The starting design, an antibody Fv, had no reliably predicted way of sitting on its target, a metal-binding protein from Alphaproteobacteria (possibly one domain of it).

Target sequence: MTSPLDAKDSAAPIPEGPTVYVCVTCRKPDDAADAPRAGLLLAEATAEAARGTRVTVRQVECLANCRRSLSAAMRKKDSWTYVFGDLSTPDDAAALIDGAMLLAEAEDGLLPWRGRPDALKGGLVARVPPLVLGPIPEDFE

Starting design: VH: QVQLVESGGGVVQPGRSLRLSCAASGFTLSNYYMHWVRQTPDRGLEWVAIITPRYDIKFYADSVKGRFTISRDNYKNTLYLQMNSLRAEDTAVYFCARGGSAYSESPVMYYWGQGTLVTVSS VL: DIQMTQSPSTLSASVGDRVTITCRASQSVDKWLAWYQQKPGKAPKLLIYKASTLHTGVPSRFSGSGSGTEFTLTISGLQPDDFVTYYCLQYDDDLTFGQGTKVEIK

In silico complex, binder last:
Amino acid sequence: MTSPLDAKDSAAPIPEGPTVYVCVTCRKPDDAADAPRAGLLLAEATAEAARGTRVTVRQVECLANCRRSLSAAMRKKDSWTYVFGDLSTPDDAAALIDGAMLLAEAEDGLLPWRGRPDALKGGLVARVPPLVLGPIPEDFE
Amino acid sequence: QVQLVESGGGVVQPGRSLRLSCAASGFTLSNYYMHWVRQTPDRGLEWVAIITPRYDIKFYADSVKGRFTISRDNYKNTLYLQMNSLRAEDTAVYFCARGGSAYSESPVMYYWGQGTLVTVSS
Amino acid sequence: DIQMTQSPSTLSASVGDRVTITCRASQSVDKWLAWYQQKPGKAPKLLIYKASTLHTGVPSRFSGSGSGTEFTLTISGLQPDDFVTYYCLQYDDDLTFGQGTKVEIK
């Protein structure tokens, strides 16, 4: 067997589905210091909820938002990236997968309000534009 | 100043069509959720239709699905409601309303026009 | 889909009174509820959104509370201009108004 990487394949596949990143170092505000990390429990529940979907779930060590309970982010190529806080285990695992599928289907690359799980309405921390950003509205309030 | 001015109301026979217009000024209409809402003395306010910012995804109340079409002309900065197969129960004052931008993510209606009366009668 | 029921349909009160208007949703709308005021012959005016957030320029005598299926609008110290009609609106998924509450001078 040659190198683990095939040097002939210069065009590696770009991930097709949305990816949900779950912060595994986050704790809930009242968790004991020696309790299992609630963020890791959320990540595991989210991975289970993703079975049979095209959503990829990745663990990350920090999203710099652990003061706001549990955090996750969702990304899809050419879409806005969404960062959420105030999540809870295991209740929001399905919401993260449903939100990721909704983002994947959105024509404008923005997570729509209609059909969005409620945890992903009140818990939104930030949006990050895609690398190629269209014109910014001049007159929004 | 945000301003919305509806026009095109009038008296029309059942089964006929009518197009309402809502001229917007003080903002770029395509950057916001836009709504049509109607009102009668006996039924109060009823949401009719919404169009999303930028990409023109449209949703309708069940009572008007298949008969009404919301649209906009970005060059004229004008919202439309095409009302086909009109019925007596469509008689109402019709308001256009502006919701949040794609970035504020809330469809809650902050600004309203003055309304235009549509009467559907024989 | 979601039905919104306001109560009472009409209430009589005097200037200075404290009144409460209730909206019930047929299923949870979380906190995605707004309150509108409408004077005769005018368009509705937003008072409160997210159940309890006062819209800019709205007097502090208006307050909202609730979540899930039951919500209240409270007007503390009614003023002459407050004897008008009030509507709730849920906007969790689609949009549904309550049937309205008319506040009348006693």

All structures here were predicted, and each binding outcome was computed from them rather than measured. Binder residues carry H: for the heavy chain or L: for the light chain, and target residues have no prefix. Numbering is sequential along each chain. Each variant was made from, and compared with, the best design so far, called the working design.

## Variant 1

H:I57R, in CDR-H2, was predicted to strengthen binding. The antibody now settled into a defined pose, in which H:R57 just grazed the target's E105. An arginine may suit this acidic stretch better than a hydrophobic isoleucine, although so faint a contact does not fully explain the gain. This became the working design.

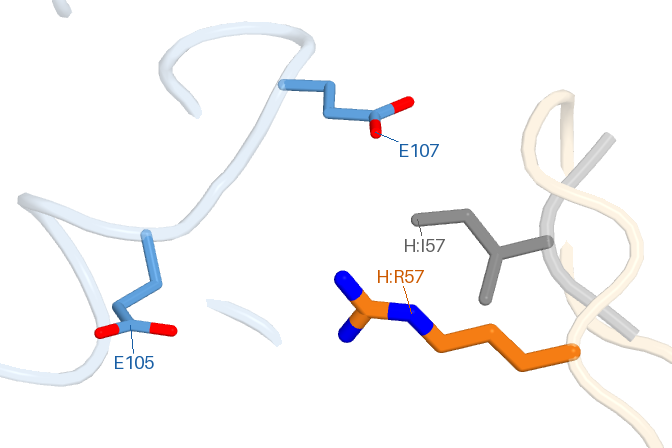
H:I57R, with the old side chain in gray, the new one in orange, and target residues E105 and E107 in blue. Each close-up shows one of several predicted models, with close polar atoms joined by dashes; the discussion ignores those that don't recur across predictions.

## Variant 2

Together, H:Y55F, L:D30E and L:D92G were predicted to weaken binding greatly, and no dependable pose remained. H:Y55 had rested on E107 and D108 and hydrogen-bonded to their backbone, which a phenylalanine side chain cannot do. Glycine removed the carboxylate that had paired L:D92 with K121, while L:D30E kept a negative charge at a position near D118. The separate costs could not be told apart.

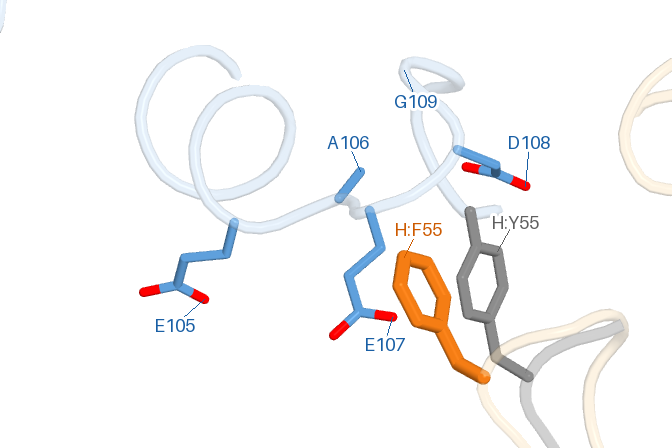
H:Y55F with the target stretch from E105 to G109.

## Variant 3

L:K31E alone sharply weakened predicted binding, leaving the antibody's placement uncertain. This CDR-L1 lysine had no lasting contact with the target, so direct interactions do not explain the result. Possibly the charge reversal added repulsion in a region where L:D30 and L:D92 already lay close to D118.

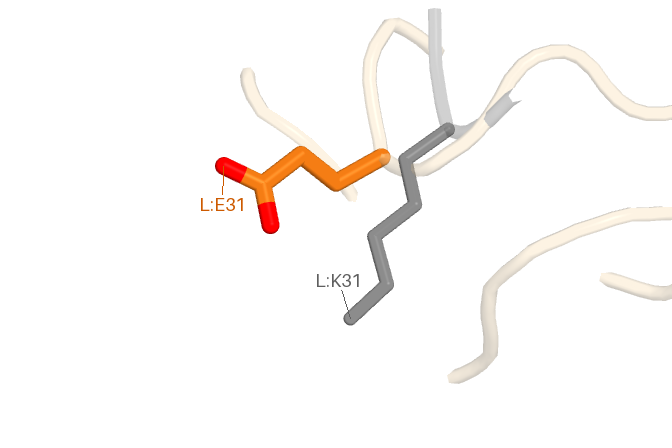
L:K31E, with no target residue near enough to be drawn.

## Variant 4

Combining H:E105G, H:V108L, L:D93G and L:D94W was predicted to weaken binding severely, and the pose was lost. H:E105, in CDR-H3, had formed salt bridges with R116 and R127, and L:D93, in CDR-L3, had paired with K121. Losing these acids seems the likeliest cause, since H:V108 had made no regular contact and L:D94 had only brushed R114.

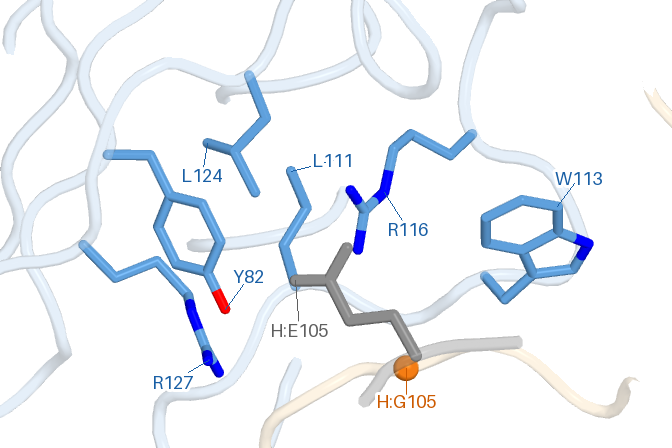
H:E105G among target residues including W113, R116 and R127.

## Variant 5

With H:T52I, H:R57I, H:E105G and H:P107T, predicted binding was far weaker, and no clear arrangement emerged. H:T52 had not engaged the target, but the other replacements removed the acid facing R116 and R127, took the proline ring away from W113, and undid the change that first gave a pose. Any of these could have contributed.

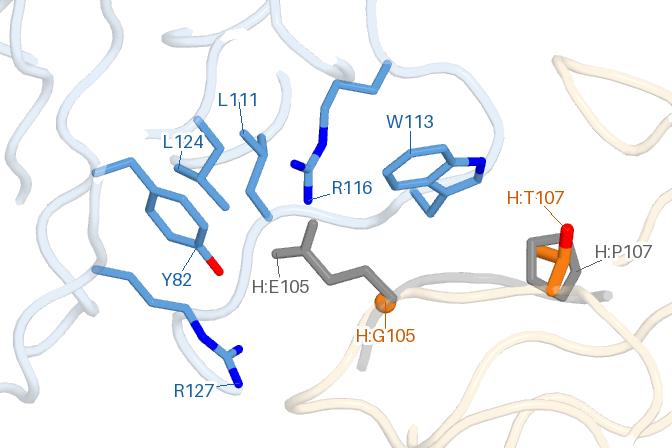
H:E105G and H:P107T with the target's W113, R116, L124 and R127.

## Variant 6

The set H:R57F, H:A102I, H:E105Q and H:S106V was predicted to weaken binding greatly, with no trustworthy pose. Glutamine has nearly the shape of glutamate but lacks the charge to form salt bridges with R116 and R127. That hinted at a need for charge, although the other positions, all in light contact beforehand, also changed to hydrophobic or bulkier side chains.

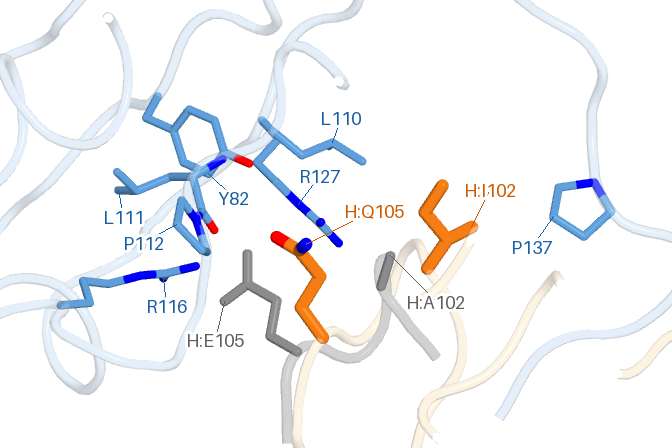
H:E105Q and H:A102I with the target's L110, R116, R127 and P137.

## Variant 7

H:Y33W, H:F59E, H:R98Y and H:E105V brought a steep fall in predicted binding, and the complex became ill defined. Besides the salt bridges of H:E105, this variant gave up the pairing of H:R98 with E141 and the ring of H:F59 that had lain against R114. H:Y33 had only skimmed W113. Any attraction between the new H:E59 and R114 apparently failed to compensate.

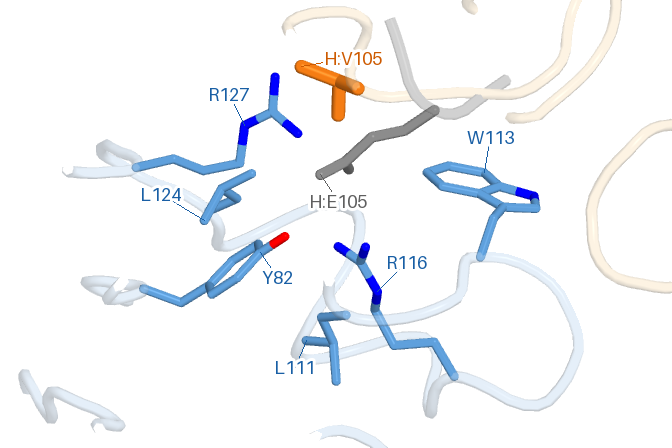
H:E105V with target residues Y82, R116 and R127.

## Variant 8

Introducing H:T28N, H:F59A, H:E105Y and L:W32F was predicted to weaken binding drastically, again without a settled pose. L:W32 had lain against W113, K121 and G122 and hydrogen-bonded to D118, whereas phenylalanine offers a smaller ring with no donor. H:T28 had hydrogen-bonded to D139. With the H:F59 ring and H:E105 charge also gone, several parts of the interface probably suffered at once.

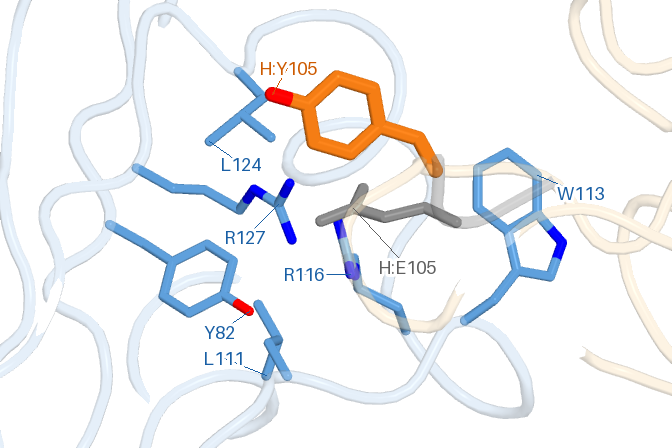
H:E105Y with the target's W113, R116 and R127.

## Variant 9

H:F27I, H:T52Y, H:S106T and L:D92N were together predicted to strengthen binding. The larger H:Y52 reached P112 and hydrogen-bonded to the backbone of R114, where threonine had made no consistent contact. H:T106, with its extra methyl group, sat more firmly against W113.

L:N92 kept its backbone hydrogen bonds to W113 and K121. It lost the salt bridge with K121, but replaced a like-charge approach to D118 with a hydrogen bond, plausibly a useful trade. In CDR-H1, H:I27 only brushed E138 where phenylalanine had rested on D139, and H:T28 lost its backbone bond to D139. Elsewhere, H:R57 settled onto P112 and H:E105 onto L124. No replacement could be credited alone, and all four entered the working design.

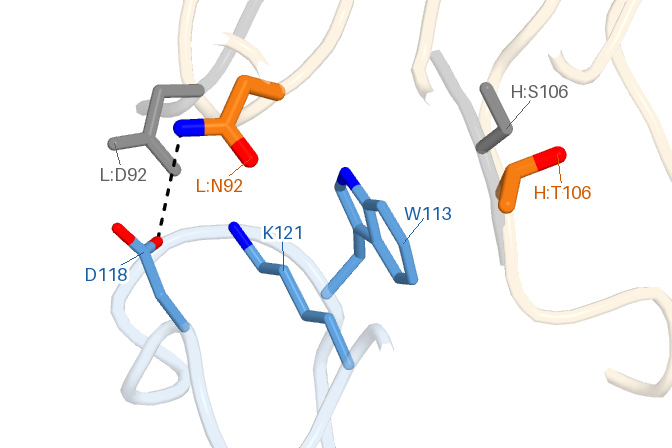
L:D92N and H:S106T with target residues W113, D118 and K121.

## Variant 10

Pairing H:E105Q with the reversions H:I27F and H:T106S was predicted to weaken binding greatly, and the pose dissolved. Serine lacked the methyl group of the threonine that had met W113. However, an earlier working design had held a pose with both H:F27 and H:S106, so suspicion fell mainly on the missing charge opposite R116 and R127.

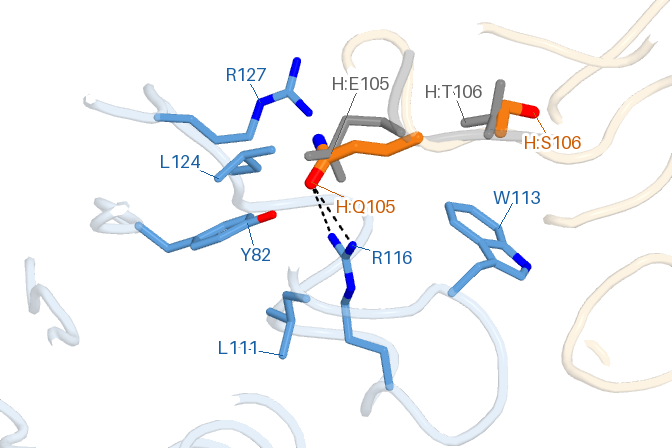
H:E105Q and H:T106S with the target's W113, R116 and R127.

## Variant 11

H:Y52G, H:R57K, H:Y103A and H:S104K weakened predicted binding. Both altered CDR-H2 positions let go of P112, and the bond from H:Y52 to R114 vanished. H:A103 kept the backbone hydrogen bond to R127 but lost the tyrosine's packing against W80, L110, L133 and P137. H:K104 did not retain serine's bond to the E141 backbone, and H:E105 lost its salt bridge with R127. Stripping away aromatic surface probably accounted for part of the decline.

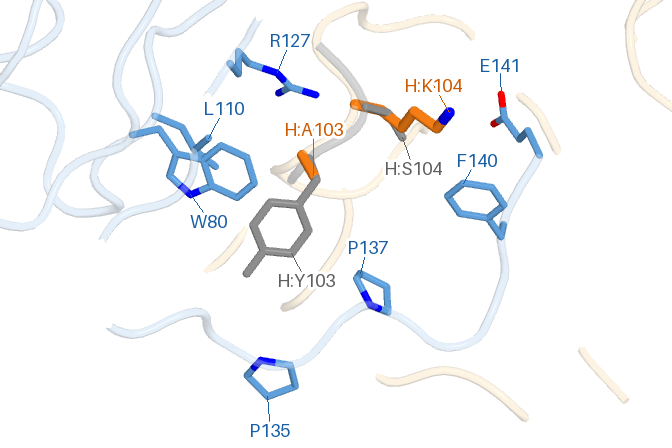
H:Y103A and H:S104K with the target's W80, L110, R127, P137 and E141.

## Variant 12

The replacements H:G26Y, H:S101P, H:S104G and H:P107L were predicted to weaken binding. H:Y26 found no partner, while the serine replacements gave up packing against P137 and a hydrogen bond to the E141 backbone. H:L107 still met W113, but H:T106 no longer did. H:R57 also left P112, and L:D93 lost a salt bridge with R114. Moving a proline and adding a glycine may have reshaped CDR-H3.

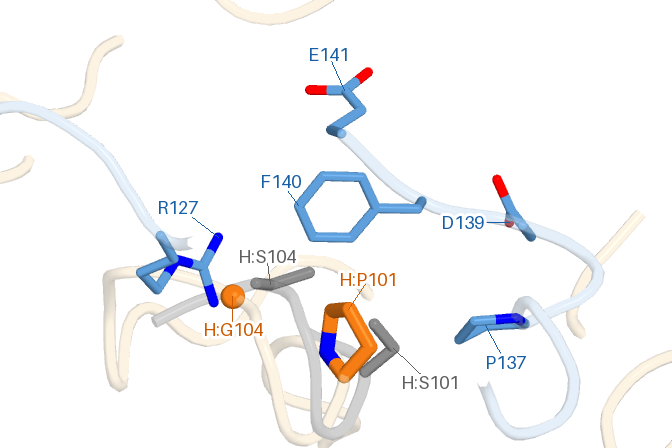
H:S101P and H:S104G with target residues R127, P137 and E141.

## Variant 13

With H:L29I, H:G100R and H:A102P, binding was predicted to strengthen. H:P102 nestled against P137, whereas alanine had merely grazed L110 and R127. H:R100 came into light contact with the acidic E141, and H:I29, like the leucine before it, stayed off the target. Proline packing, a stiffer loop or charge attraction may have outweighed the loss of H:Y32's bond to the D139 backbone and H:Y103's contact with L110. All three replacements joined the working design.

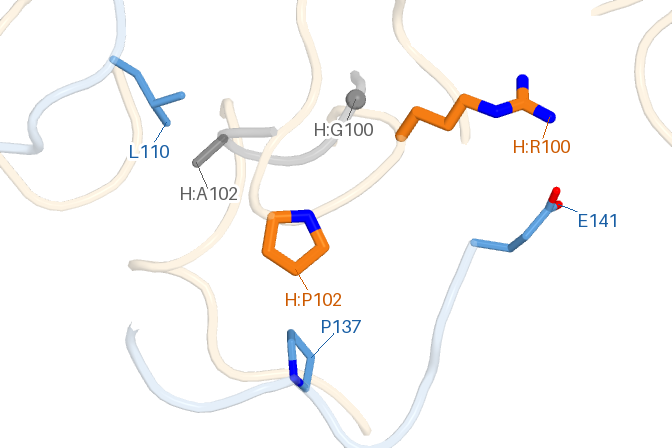
H:A102P and H:G100R with the target's L110, P137 and E141.

## Variant 14

H:Y52V, H:Y55I and H:P107F were predicted to weaken binding by a wide margin, and the antibody shifted on the target. Valine lost the tyrosine's hold on P112 and the R114 backbone, only brushing D108. H:I55 still lay against E107 and D108, and H:F107 against W113, but H:T106 lost its packing there. The missing reach of H:Y52 and crowding by the phenylalanine were both plausible causes.

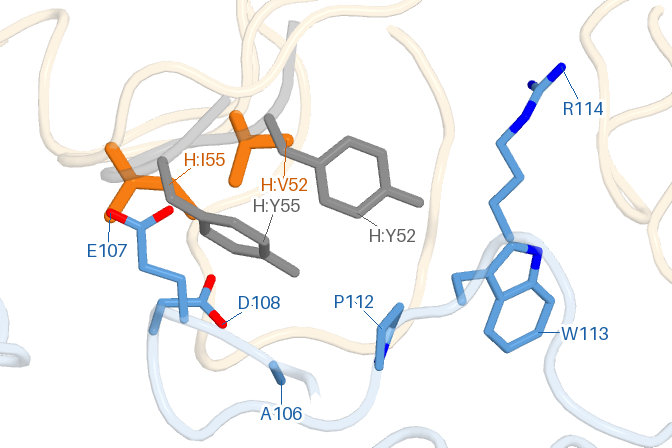
H:Y55I and H:Y52V with the target's E107, D108, P112 and R114.

## Variant 15

Changing CDR-H3 through H:P102Y, H:Y103L, H:E105L and H:P107Q left predicted binding much weaker. Packing remained extensive: H:Y102 met L110 and P137 and bonded to the P135 backbone, H:L103 met W80, P137 and F140, and H:Q107 stayed on W113. H:L105 still lay against L124 and R127 but could form no salt bridges. A pose therefore survived without the glutamate, yet packing apparently could not make up for its charge.

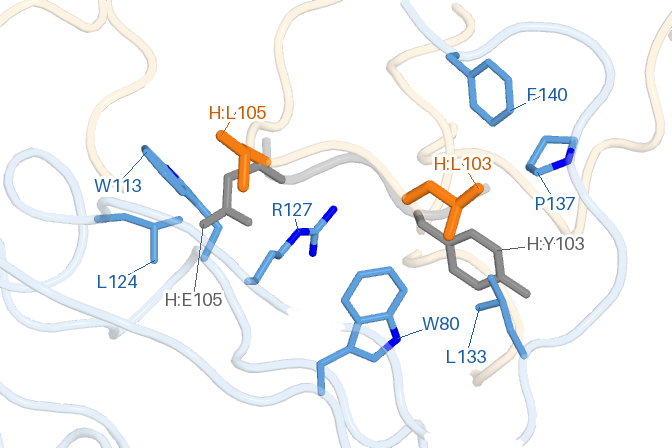
H:Y103L and H:E105L with the target's W80, L124, R127, P137 and F140.

## The resulting design

Variant 13 was the best overall, carrying H:F27I, H:L29I, H:T52Y, H:I57R, H:G100R, H:A102P, H:S106T and L:D92N. It was predicted to bind far more strongly than the starting design, with moderate confidence in the modelled interface.

Final sequence: VH: QVQLVESGGGVVQPGRSLRLSCAASGITISNYYMHWVRQTPDRGLEWVAIIYPRYDRKFYADSVKGRFTISRDNYKNTLYLQMNSLRAEDTAVYFCARGRSPYSETPVMYYWGQGTLVTVSS VL: DIQMTQSPSTLSASVGDRVTITCRASQSVDKWLAWYQQKPGKAPKLLIYKASTLHTGVPSRFSGSGSGTEFTLTISGLQPDDFVTYYCLQYNDDLTFGQGTKVEIK

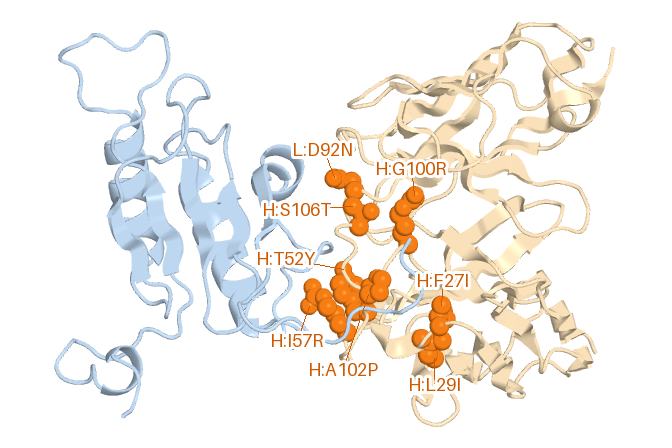
The whole final complex, with the target in pale blue, the binder in pale orange, and side chains that differ from the start as orange spheres.

## What the target wanted

The predictions favored a glutamate, H:E105, facing R116 and R127. Every variant that replaced it fared far worse, although none changed it alone. Nearby, they favored enclosing W113 with compact H:T106 and H:P107, the broad ring of L:W32, and backbone hydrogen bonds from L:Y91 and L:N92. A neutral amide at L:N92 appeared to suit the neighborhood of D118, while acidic L:D93 paired with R114 and K121.

In CDR-H2, the favored side chains were long or aromatic. H:Y52 and H:R57 reached P112 and the R114 backbone, and H:I57R was the only gain isolated by a single replacement. H:R54 paired with D108, H:Y55 covered E107 and D108, and H:F59 lay against R114. In CDR-H3, the rings of H:Y103 and H:P102 met the nonpolar surface of W80, L133 and P137.

The predictions disfavored reversing the charge of L:K31, even without a direct contact. On the less certain evidence of combined replacements, they also argued against removing the acids at H:E105 and L:D93, shrinking the interface aromatics, or putting bulkier residues in place of H:P107.